Q: The target is a FadR/GntR family transcriptional regulator from Sulfitobacter indolifex, possibly just one domain of it. Two sequences to begin with.
Target sequence: MTSTERRRLLKQTIVARRGVEIMIAELAVAEATDAALDGVESYLKHADSDLVRTKLAHAIDLEFEKKVAWATGNPYVAALQDEAHRYFRAVWEAEKIMPHSADVRSAQHWEILASLRARDSKRAVELMTAHLDAQGLGNNPSN
Starting binder sequence: MSAVEELMEALRAGEDEEELERLVREFARRQGYDPDDPRVRRLIRLAVQLYESFGDRHLDTIARGIVFLLENM

Here is the predicted structure of the unmutated complex.
Amino acid sequence: MTSTERRRLLKQTIVARRGVEIMIAELAVAEATDAALDGVESYLKHADSDLVRTKLAHAIDLEFEKKVAWATGNPYVAALQDEAHRYFRAVWEAEKIMPHSADVRSAQHWEILASLRARDSKRAVELMTAHLDAQGLGNNPSN
Amino acid sequence: MSAVEELMEALRAGEDEEELERLVREFARRQGYDPDDPRVRRLIRLAVQLYESFGDRHLDTIARGIVFLLENM
Repeated sequence: MTSTERRRLLKQTIVARRGVEIMIAELAVAEATDAALDGVESYLKHADSDLVRTKLAHAIDLEFEKKVAWATGNPYVAALQDEAHRYFRAVWEAEKIMPHSADVRSAQHWEILASLRARDSKRAVELMTAHLDAQGLGNNPSN
Repeated sequence: MSAVEELMEALRAGEDEEELERLVREFARRQGYDPDDPRVRRLIRLAVQLYESFGDRHLDTIARGIVFLLENM
């Protein structure tokens, strides 16, 4: 498979994942209880304390998105996300694409959580979209 | 009719889980997918399970998610 073909496949999986993660953000705004969102917050506090120790800057990290899906309280939402993550991870790992910094990821995660607590669907979708675009080949604002 | 609208109609038409799965399998076949392909089968089951969980409450959102994955397999 050529480099060009791999890049096209990566772009396709990014599109698929974006659609699913935006769907999940919309569902979480509507369905996640405040107690479930406390669980997402607890994860972020824990992840921030461990971030330096684990060198996550060199690996793709989908755990925040998984916590958001589980916060909807529906295991089939999580299962659908797993399908999107399987396709995305397989192509991403083959391409050896480096993610952006752990500090940027953390800041974005906290902004997304704030939008979920505010029940602001438009903001949640905007923030998730920007977060996913920053991870991939796509529409980075610096382009 | 778009693939999203077709899937929404299939999910609304089913009266029980067996009929929902049959209609969603027929939808997948009409869209050009093999409903016995393992990846397609998982998406068919998830569509039915998600609809059973939420009913009409999030039908458009569910259908969009399923179609996104089918189109980008």
How does the starting design sit?

A: It is a 73-residue minibinder, modelled with its helices 3 and 4 against two stretches of target helix. One stretch runs from L9 to E31, the other from Y76 to Y87, with N74 in a loop nearby. Binder L46, L50, F54 and L69 supply greasy contacts, while R42, R57, H58 and R64 sit near target acids. The structures here, and the verdict on each replacement, are computed by comparing a prediction model's interface scores; nothing is measured.

Q: Start with R42 and H58. On helix 3, R42 forms a salt bridge with target E83, though it also lies near target R86, a like charge. On helix 4, H58 rests against L27 and E31 and hydrogen-bonds to E31. Is R42A/H58Y something I'd regret ordering, binding-wise?

A: Probably; predicted binding gets much worse, so the starting design stays the parent sequence. The model finds no placement it trusts, so there are no new contacts to read. Alanine cannot make R42's salt bridge, which may be part of the cause, but this pair alone cannot divide the blame.

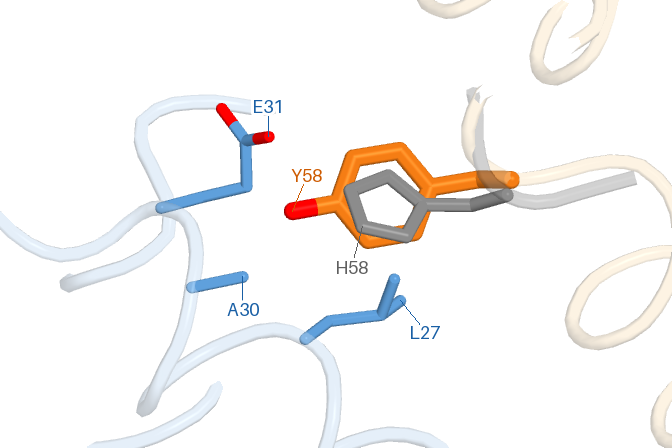
H58Y laid onto the earlier design's pose, near target L27, A30 and E31, with the old side chain gray, the new one orange and the target blue. Each close-up shows one of several predicted models, with close polar atoms joined by dashes; the text follows the consensus of the predictions, so the two can differ.

Q: L69, on binder helix 4, is buried among target V20, L80, A84 and Y87. Would L69F hurt how this binder sticks to the target?

A: Yes, it's predicted to hurt, and plainly. The parent sequence is unchanged. The model again cannot settle the complex, so any reason is tentative: phenylalanine is bulkier than leucine and may not fit this spot in this pose.

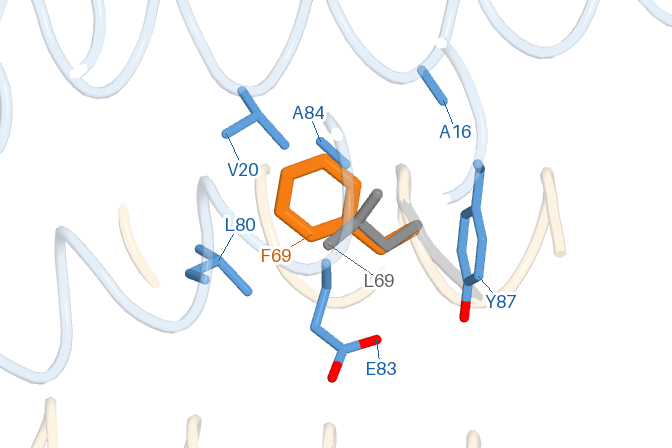
L69F laid onto the earlier design's pose, near target V20, L80, A84 and Y87.

Q: Now two leucines together. L50 on helix 3 lies against target Y76 and V77, and L69 has the neighbours just described. Can the L50Q/L69E design out-bind the parent sequence?

A: No, it falls well short in the predictions, and the parent sequence stands. No reliable pose comes back. Both replacements put polar side chains where greasy ones were packed, which probably costs contact, but the two effects can't be separated.

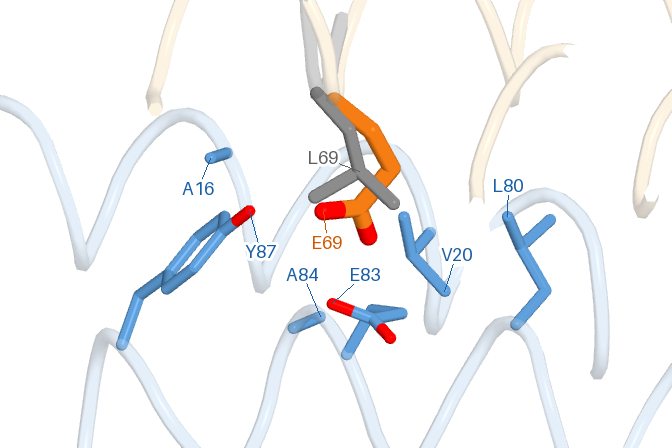
L69E laid onto the earlier design's pose, near target V20, L80, A84 and Y87.

Q: F54 on helix 3 touches target E31, N74 and V77. Is F54Y something I'd regret ordering, binding-wise?

A: No, it improves predicted binding, and F54Y is carried into the new parent sequence. Y54 keeps all three neighbours, adds L27 and gains a hydrogen bond to N74. Elsewhere, binder L69 loses its contact with Y87. The likely benefit is the hydroxyl: the ring stays, and a polar group now meets a polar neighbour.

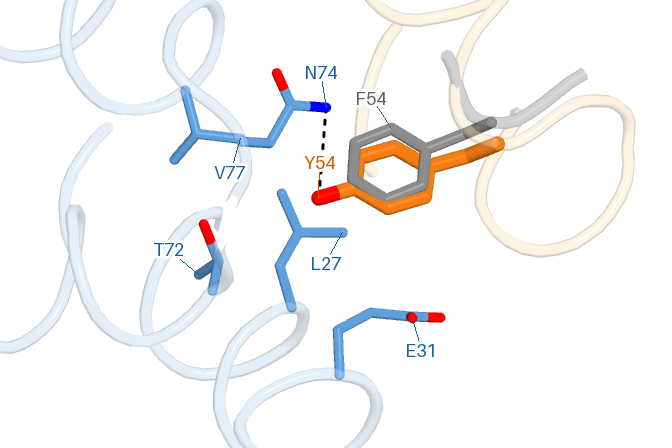
F54Y beside target L27, E31, N74 and V77.

Q: With Y54 in place, look at R57 on helix 4, which makes a salt bridge with target E31. Would R57S hurt how this binder sticks to the target?

A: Yes, it's predicted to hurt badly, so R57 stays in the parent sequence. S57 has no lasting contact with the target. Serine is short and uncharged, so the loss of the charge pairing with E31 is the probable reason.

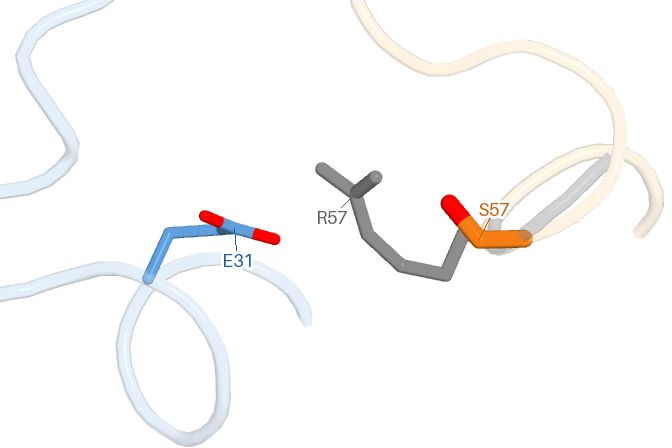
R57S beside target E31.

Q: Back to 42 and 58, still R and H in the parent sequence. R42 pairs with target E83, and H58 touches L27 and E31. Can the R42H/H58Y design out-bind the parent sequence?

A: Yes, it can, by prediction, and both replacements join the parent sequence. H42 hydrogen-bonds to E83. Y58 lies against M23, E26 and L27 and hydrogen-bonds to E26 instead of E31. The binder also shifts: R45 gains a hydrogen bond to Y76, L50 reaches L80 and F68 reaches Q12, while R39 leaves Y87, Y54 leaves E31 and R57 loses its salt bridge with E31. Perhaps the new polar contacts repay those losses, but credit belongs to the pair, not to either replacement.

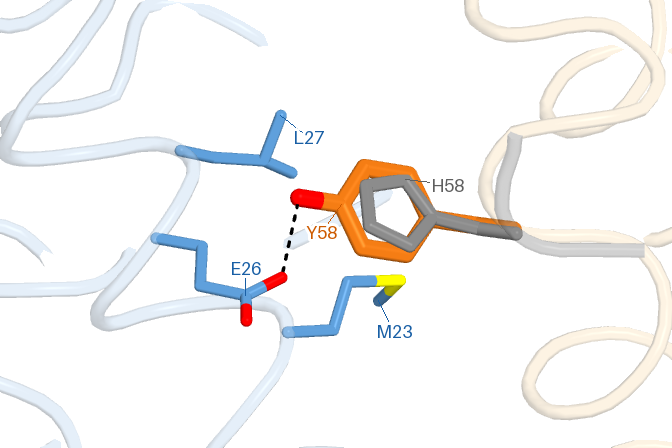
H58Y, with the old binder laid onto the new pose, near target M23, E26 and L27.

Q: In this shifted pose, F68 on helix 4 sits against target Q12, T13, A16 and Y87. Is F68L something I'd regret ordering, binding-wise?

A: Probably; predicted binding gets much worse, and F68 stays. L68 holds no steady contact with the target. Nearby, L69 picks up L80 but L50 loses it. Leucine is greasy too, so what is missing is presumably the size and flat ring of phenylalanine.

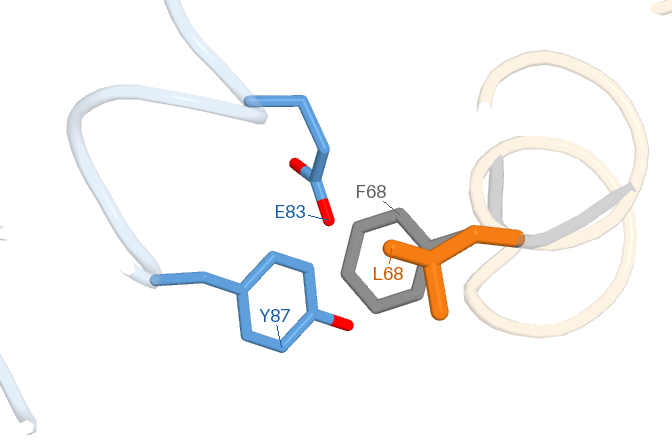
F68L, with the old binder laid onto the new pose, near target E83 and Y87.

Q: Y58 now touches target M23, E26 and L27, with a hydrogen bond to E26. Would Y58L hurt how this binder sticks to the target?

A: Yes, it's predicted to hurt a great deal, so the parent sequence keeps Y58. The model offers no dependable pose. Leucine has neither the ring nor the hydroxyl, so it cannot replace the hydrogen bond to E26, a likely part of the loss.

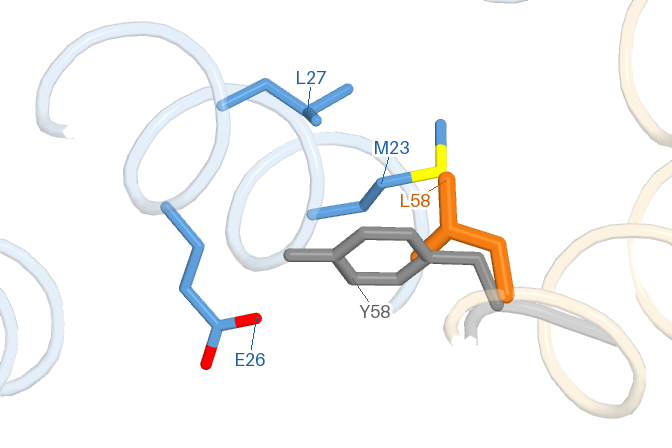
Y58L laid onto the earlier design's pose, near target M23, E26 and L27.

Q: N72, near the end of helix 4, lies against target Y87 and hydrogen-bonds to it through its own backbone. Can the N72L design out-bind the parent sequence?

A: No, it roughly ties in the predictions, and N72 is kept. L72 still touches Y87 and adds L9, but the backbone hydrogen bond is no longer seen and F68 loses Y87. A greasy gain may simply be offset by those losses.

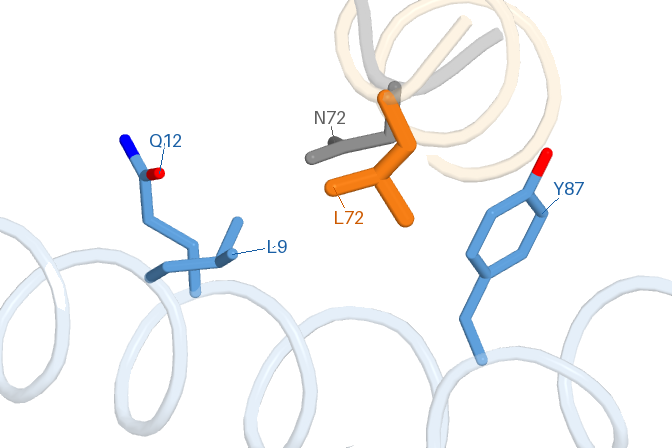
N72L beside target L9, Q12 and Y87.

Q: Next, a pair at 54 and 58. Y54 touches target L27 and V77 and hydrogen-bonds to N74; Y58 has its contacts with M23, E26 and L27. Is Y54F/Y58H something I'd regret ordering, binding-wise?

A: Probably; predicted binding gets much worse, and both tyrosines stay. No trustworthy pose emerges. The design gives up both tyrosine hydroxyls, and with them the hydrogen bonds seen to N74 and E26, which may explain the drop. How much each position contributes is not shown.

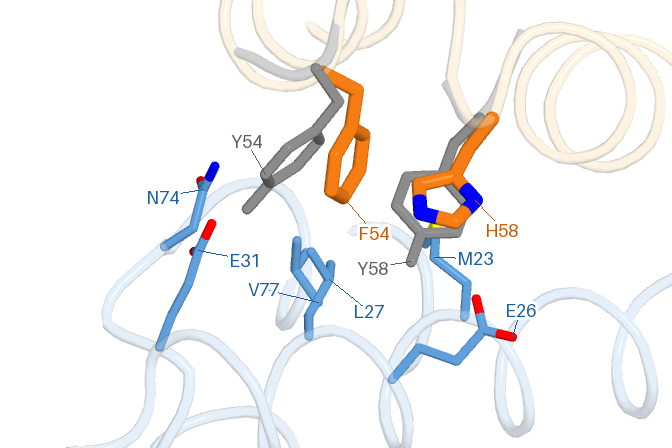
Y54F and Y58H laid onto the earlier design's pose, near target M23, E26, L27, N74 and V77.

Q: Y54 again, this time with T61, a helix 4 residue resting on target G19 and M23. Would Y54N/T61N hurt how this binder sticks to the target?

A: Yes, it's predicted to hurt severely, so the parent sequence is untouched. The interface can't be modelled with confidence. Asparagine has no ring to cover L27 and V77, a plausible cost at 54, but the share due to T61N is unknown.

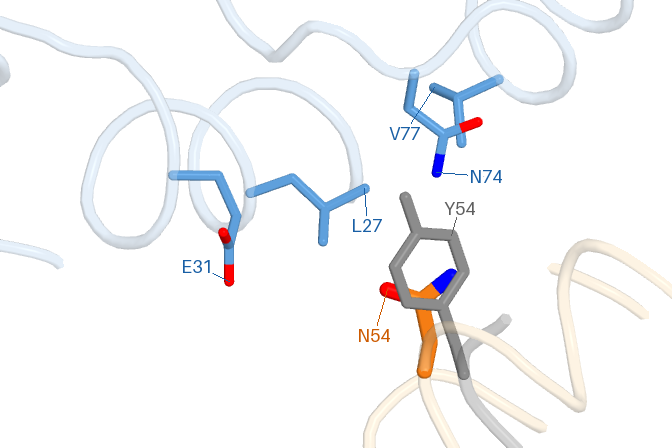
Y54N beside target L27, E31, N74 and V77.

Q: L46, in the middle of helix 3, packs against target Y76 and A79. Can the L46Y design out-bind the parent sequence?

A: No, it falls far short by prediction, and L46 remains. No firm pose is found. Tyrosine is larger than leucine and carries a polar hydroxyl, so it may be a poor fit beside these residues.

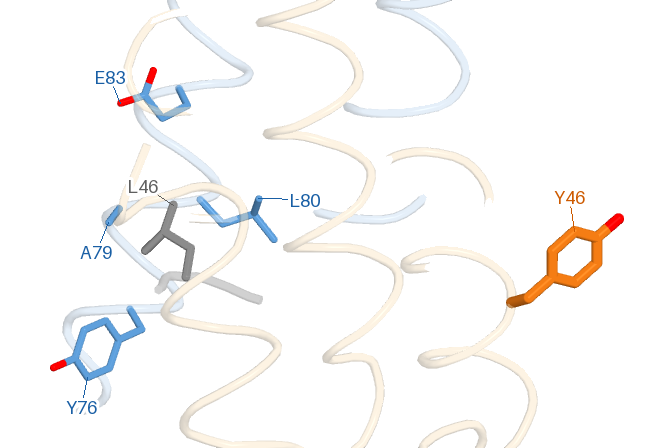
L46Y laid onto the earlier design's pose, near target Y76, A79 and L80.

Q: F68 once more, with its contacts to target Q12, T13, A16 and Y87. Is F68H something I'd regret ordering, binding-wise?

A: Probably; predicted binding gets much worse, and F68 is retained. H68 finds no stable partner on the target, and the binder moves: L50 comes away from Y76 and V77, and Y54 loses its hydrogen bond to N74. Histidine has a ring, but a smaller and more polar one, probably a weak substitute for phenylalanine's greasy surface.

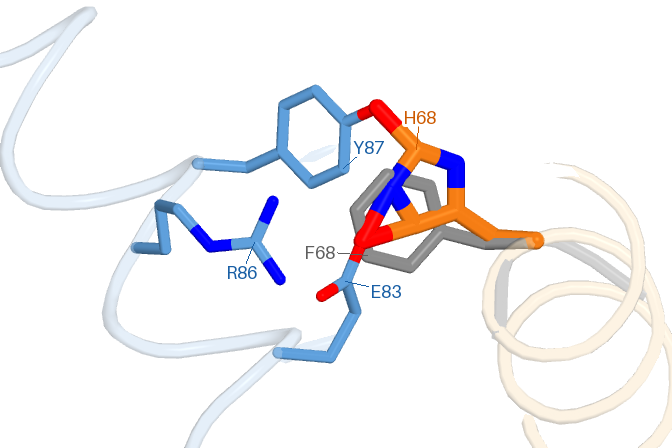
F68H, with the old binder laid onto the new pose, near target E83, R86 and Y87.

Q: H42 hydrogen-bonds to target E83. Would H42A, on its own, hurt how this binder sticks to the target?

A: Yes, it's predicted to hurt greatly, so H42 stays. The model gives no clear pose. Since this is the only replacement, the drop belongs to position 42, and the likely reason is that alanine's small side chain cannot hydrogen-bond to E83.

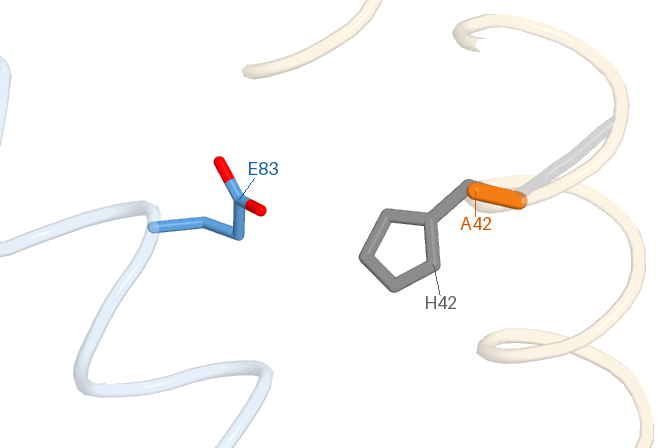
H42A laid onto the earlier design's pose, near target E83.

Q: Here is another pair: L46, against target Y76 and A79, and Y58, against M23, E26 and L27 with its hydrogen bond to E26. Can the L46F/Y58F design out-bind the parent sequence?

A: No, it falls far short in the predictions, and neither replacement is kept. The pose is too uncertain to read. Removing the hydroxyl at 58 rules out its bond to E26, a possible cause, but L46F changes the packing too, and this design can't tell them apart.

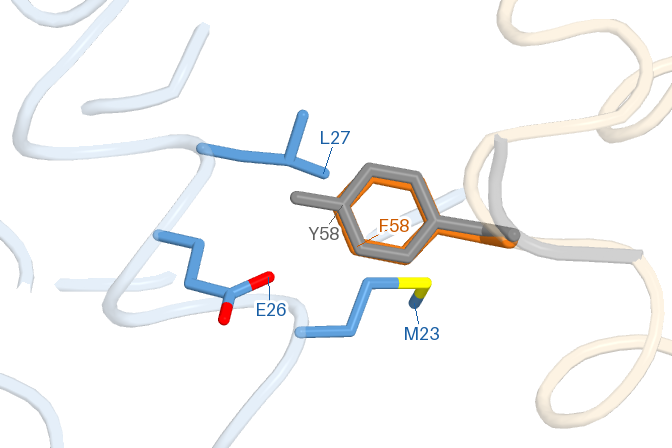
Y58F, from the L46F/Y58F design, laid onto the earlier design's pose, near target M23, E26 and L27.

Q: Then take Y58F alone, with L46 left as it is. Y58's contacts are the same as before. Is it something I'd regret ordering, binding-wise?

A: Probably; predicted binding still gets much worse, and Y58 stays. Again no pose can be relied on. Phenylalanine keeps the ring and drops only the hydroxyl, so the hydrogen bond to E26 seems to matter here. It also means Y58F could account for much of the previous loss, leaving L46F unjudged.

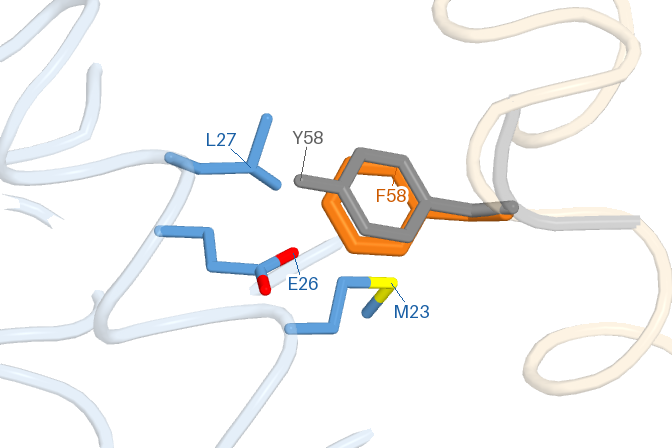
Y58F laid onto the earlier design's pose, near target M23, E26 and L27.

Q: L46 still lies against target Y76 and A79. Would L46I hurt how this binder sticks to the target?

A: No, it should help, actually, according to the predictions, and L46I enters the parent sequence. I46 touches A79 and L80, giving up Y76. Isoleucine is as greasy as leucine and the same size but shaped differently, so a better fit is possible, though the contacts alone don't establish it.

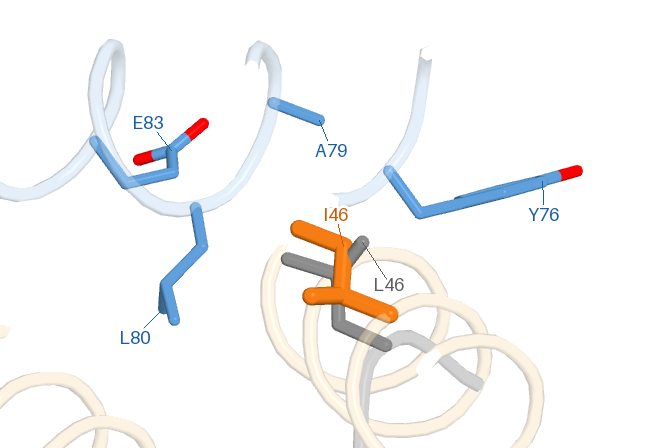
L46I beside target Y76, A79, L80 and E83.

Q: Finally, L69. In the current parent sequence its one listed target contact is E83. Can the L69F design out-bind the parent sequence?

A: Yes, it can, by prediction, and L69F is carried forward. F69 now touches L80, E83, A84 and Y87, and its backbone hydrogen-bonds to Y87. Binder R39 also gains a salt bridge with E83 and a hydrogen bond to Y87, despite lying near the like-charged R86. The larger ring probably covers more of the target. The same replacement looked worse in the starting design, but the pose and several neighbours have changed since then.

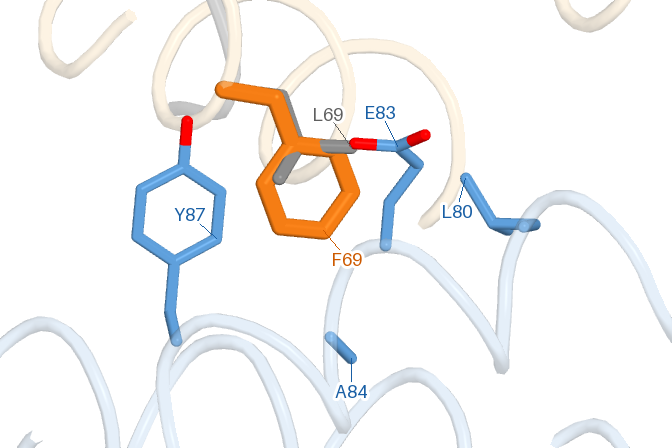
L69F beside target L80, E83, A84 and Y87.

Q: So which design ends up best, and what is its sequence?

A: The last one. It carries R42H, L46I, F54Y, H58Y and L69F, and is predicted to bind far better than the starting design, with a confidently modelled interface.
Final binder sequence: MSAVEELMEALRAGEDEEELERLVREFARRQGYDPDDPRVRHLIRIAVQLYESYGDRYLDTIARGIVFFLENM

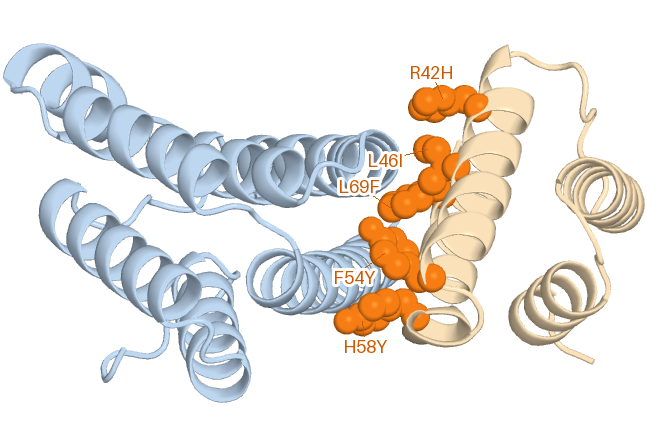
The whole final complex, target pale blue and binder pale orange, with the side chains that differ from the start as orange spheres.

Q: What does this target want from a binder?

A: The predictions favor a greasy core edged with well-placed polar groups. At 68, keep phenylalanine against Q12, T13, A16 and Y87; leucine and histidine both fail. At 46, isoleucine is favored and tyrosine is not, while phenylalanine was only tried alongside Y58F. At 69, phenylalanine suits the final pose but not the starting one, so retest a rejected replacement once the pose moves. L50 also looks like a greasy contact worth keeping, though glutamine was only tried there together with L69E.

Tyrosine is favored at 54, near N74, and at 58, near E26. In the later pose, losing only the hydroxyl at 58 is costly. Asparagine at 54 looks poor, but it came with T61N. Position 42 needs a side chain that can engage E83: histidine serves in the final design, and alanine is best avoided. R57 mattered while it paired with E31; its role in the later pose is untested. N72 seems more tolerant, since leucine there changes little.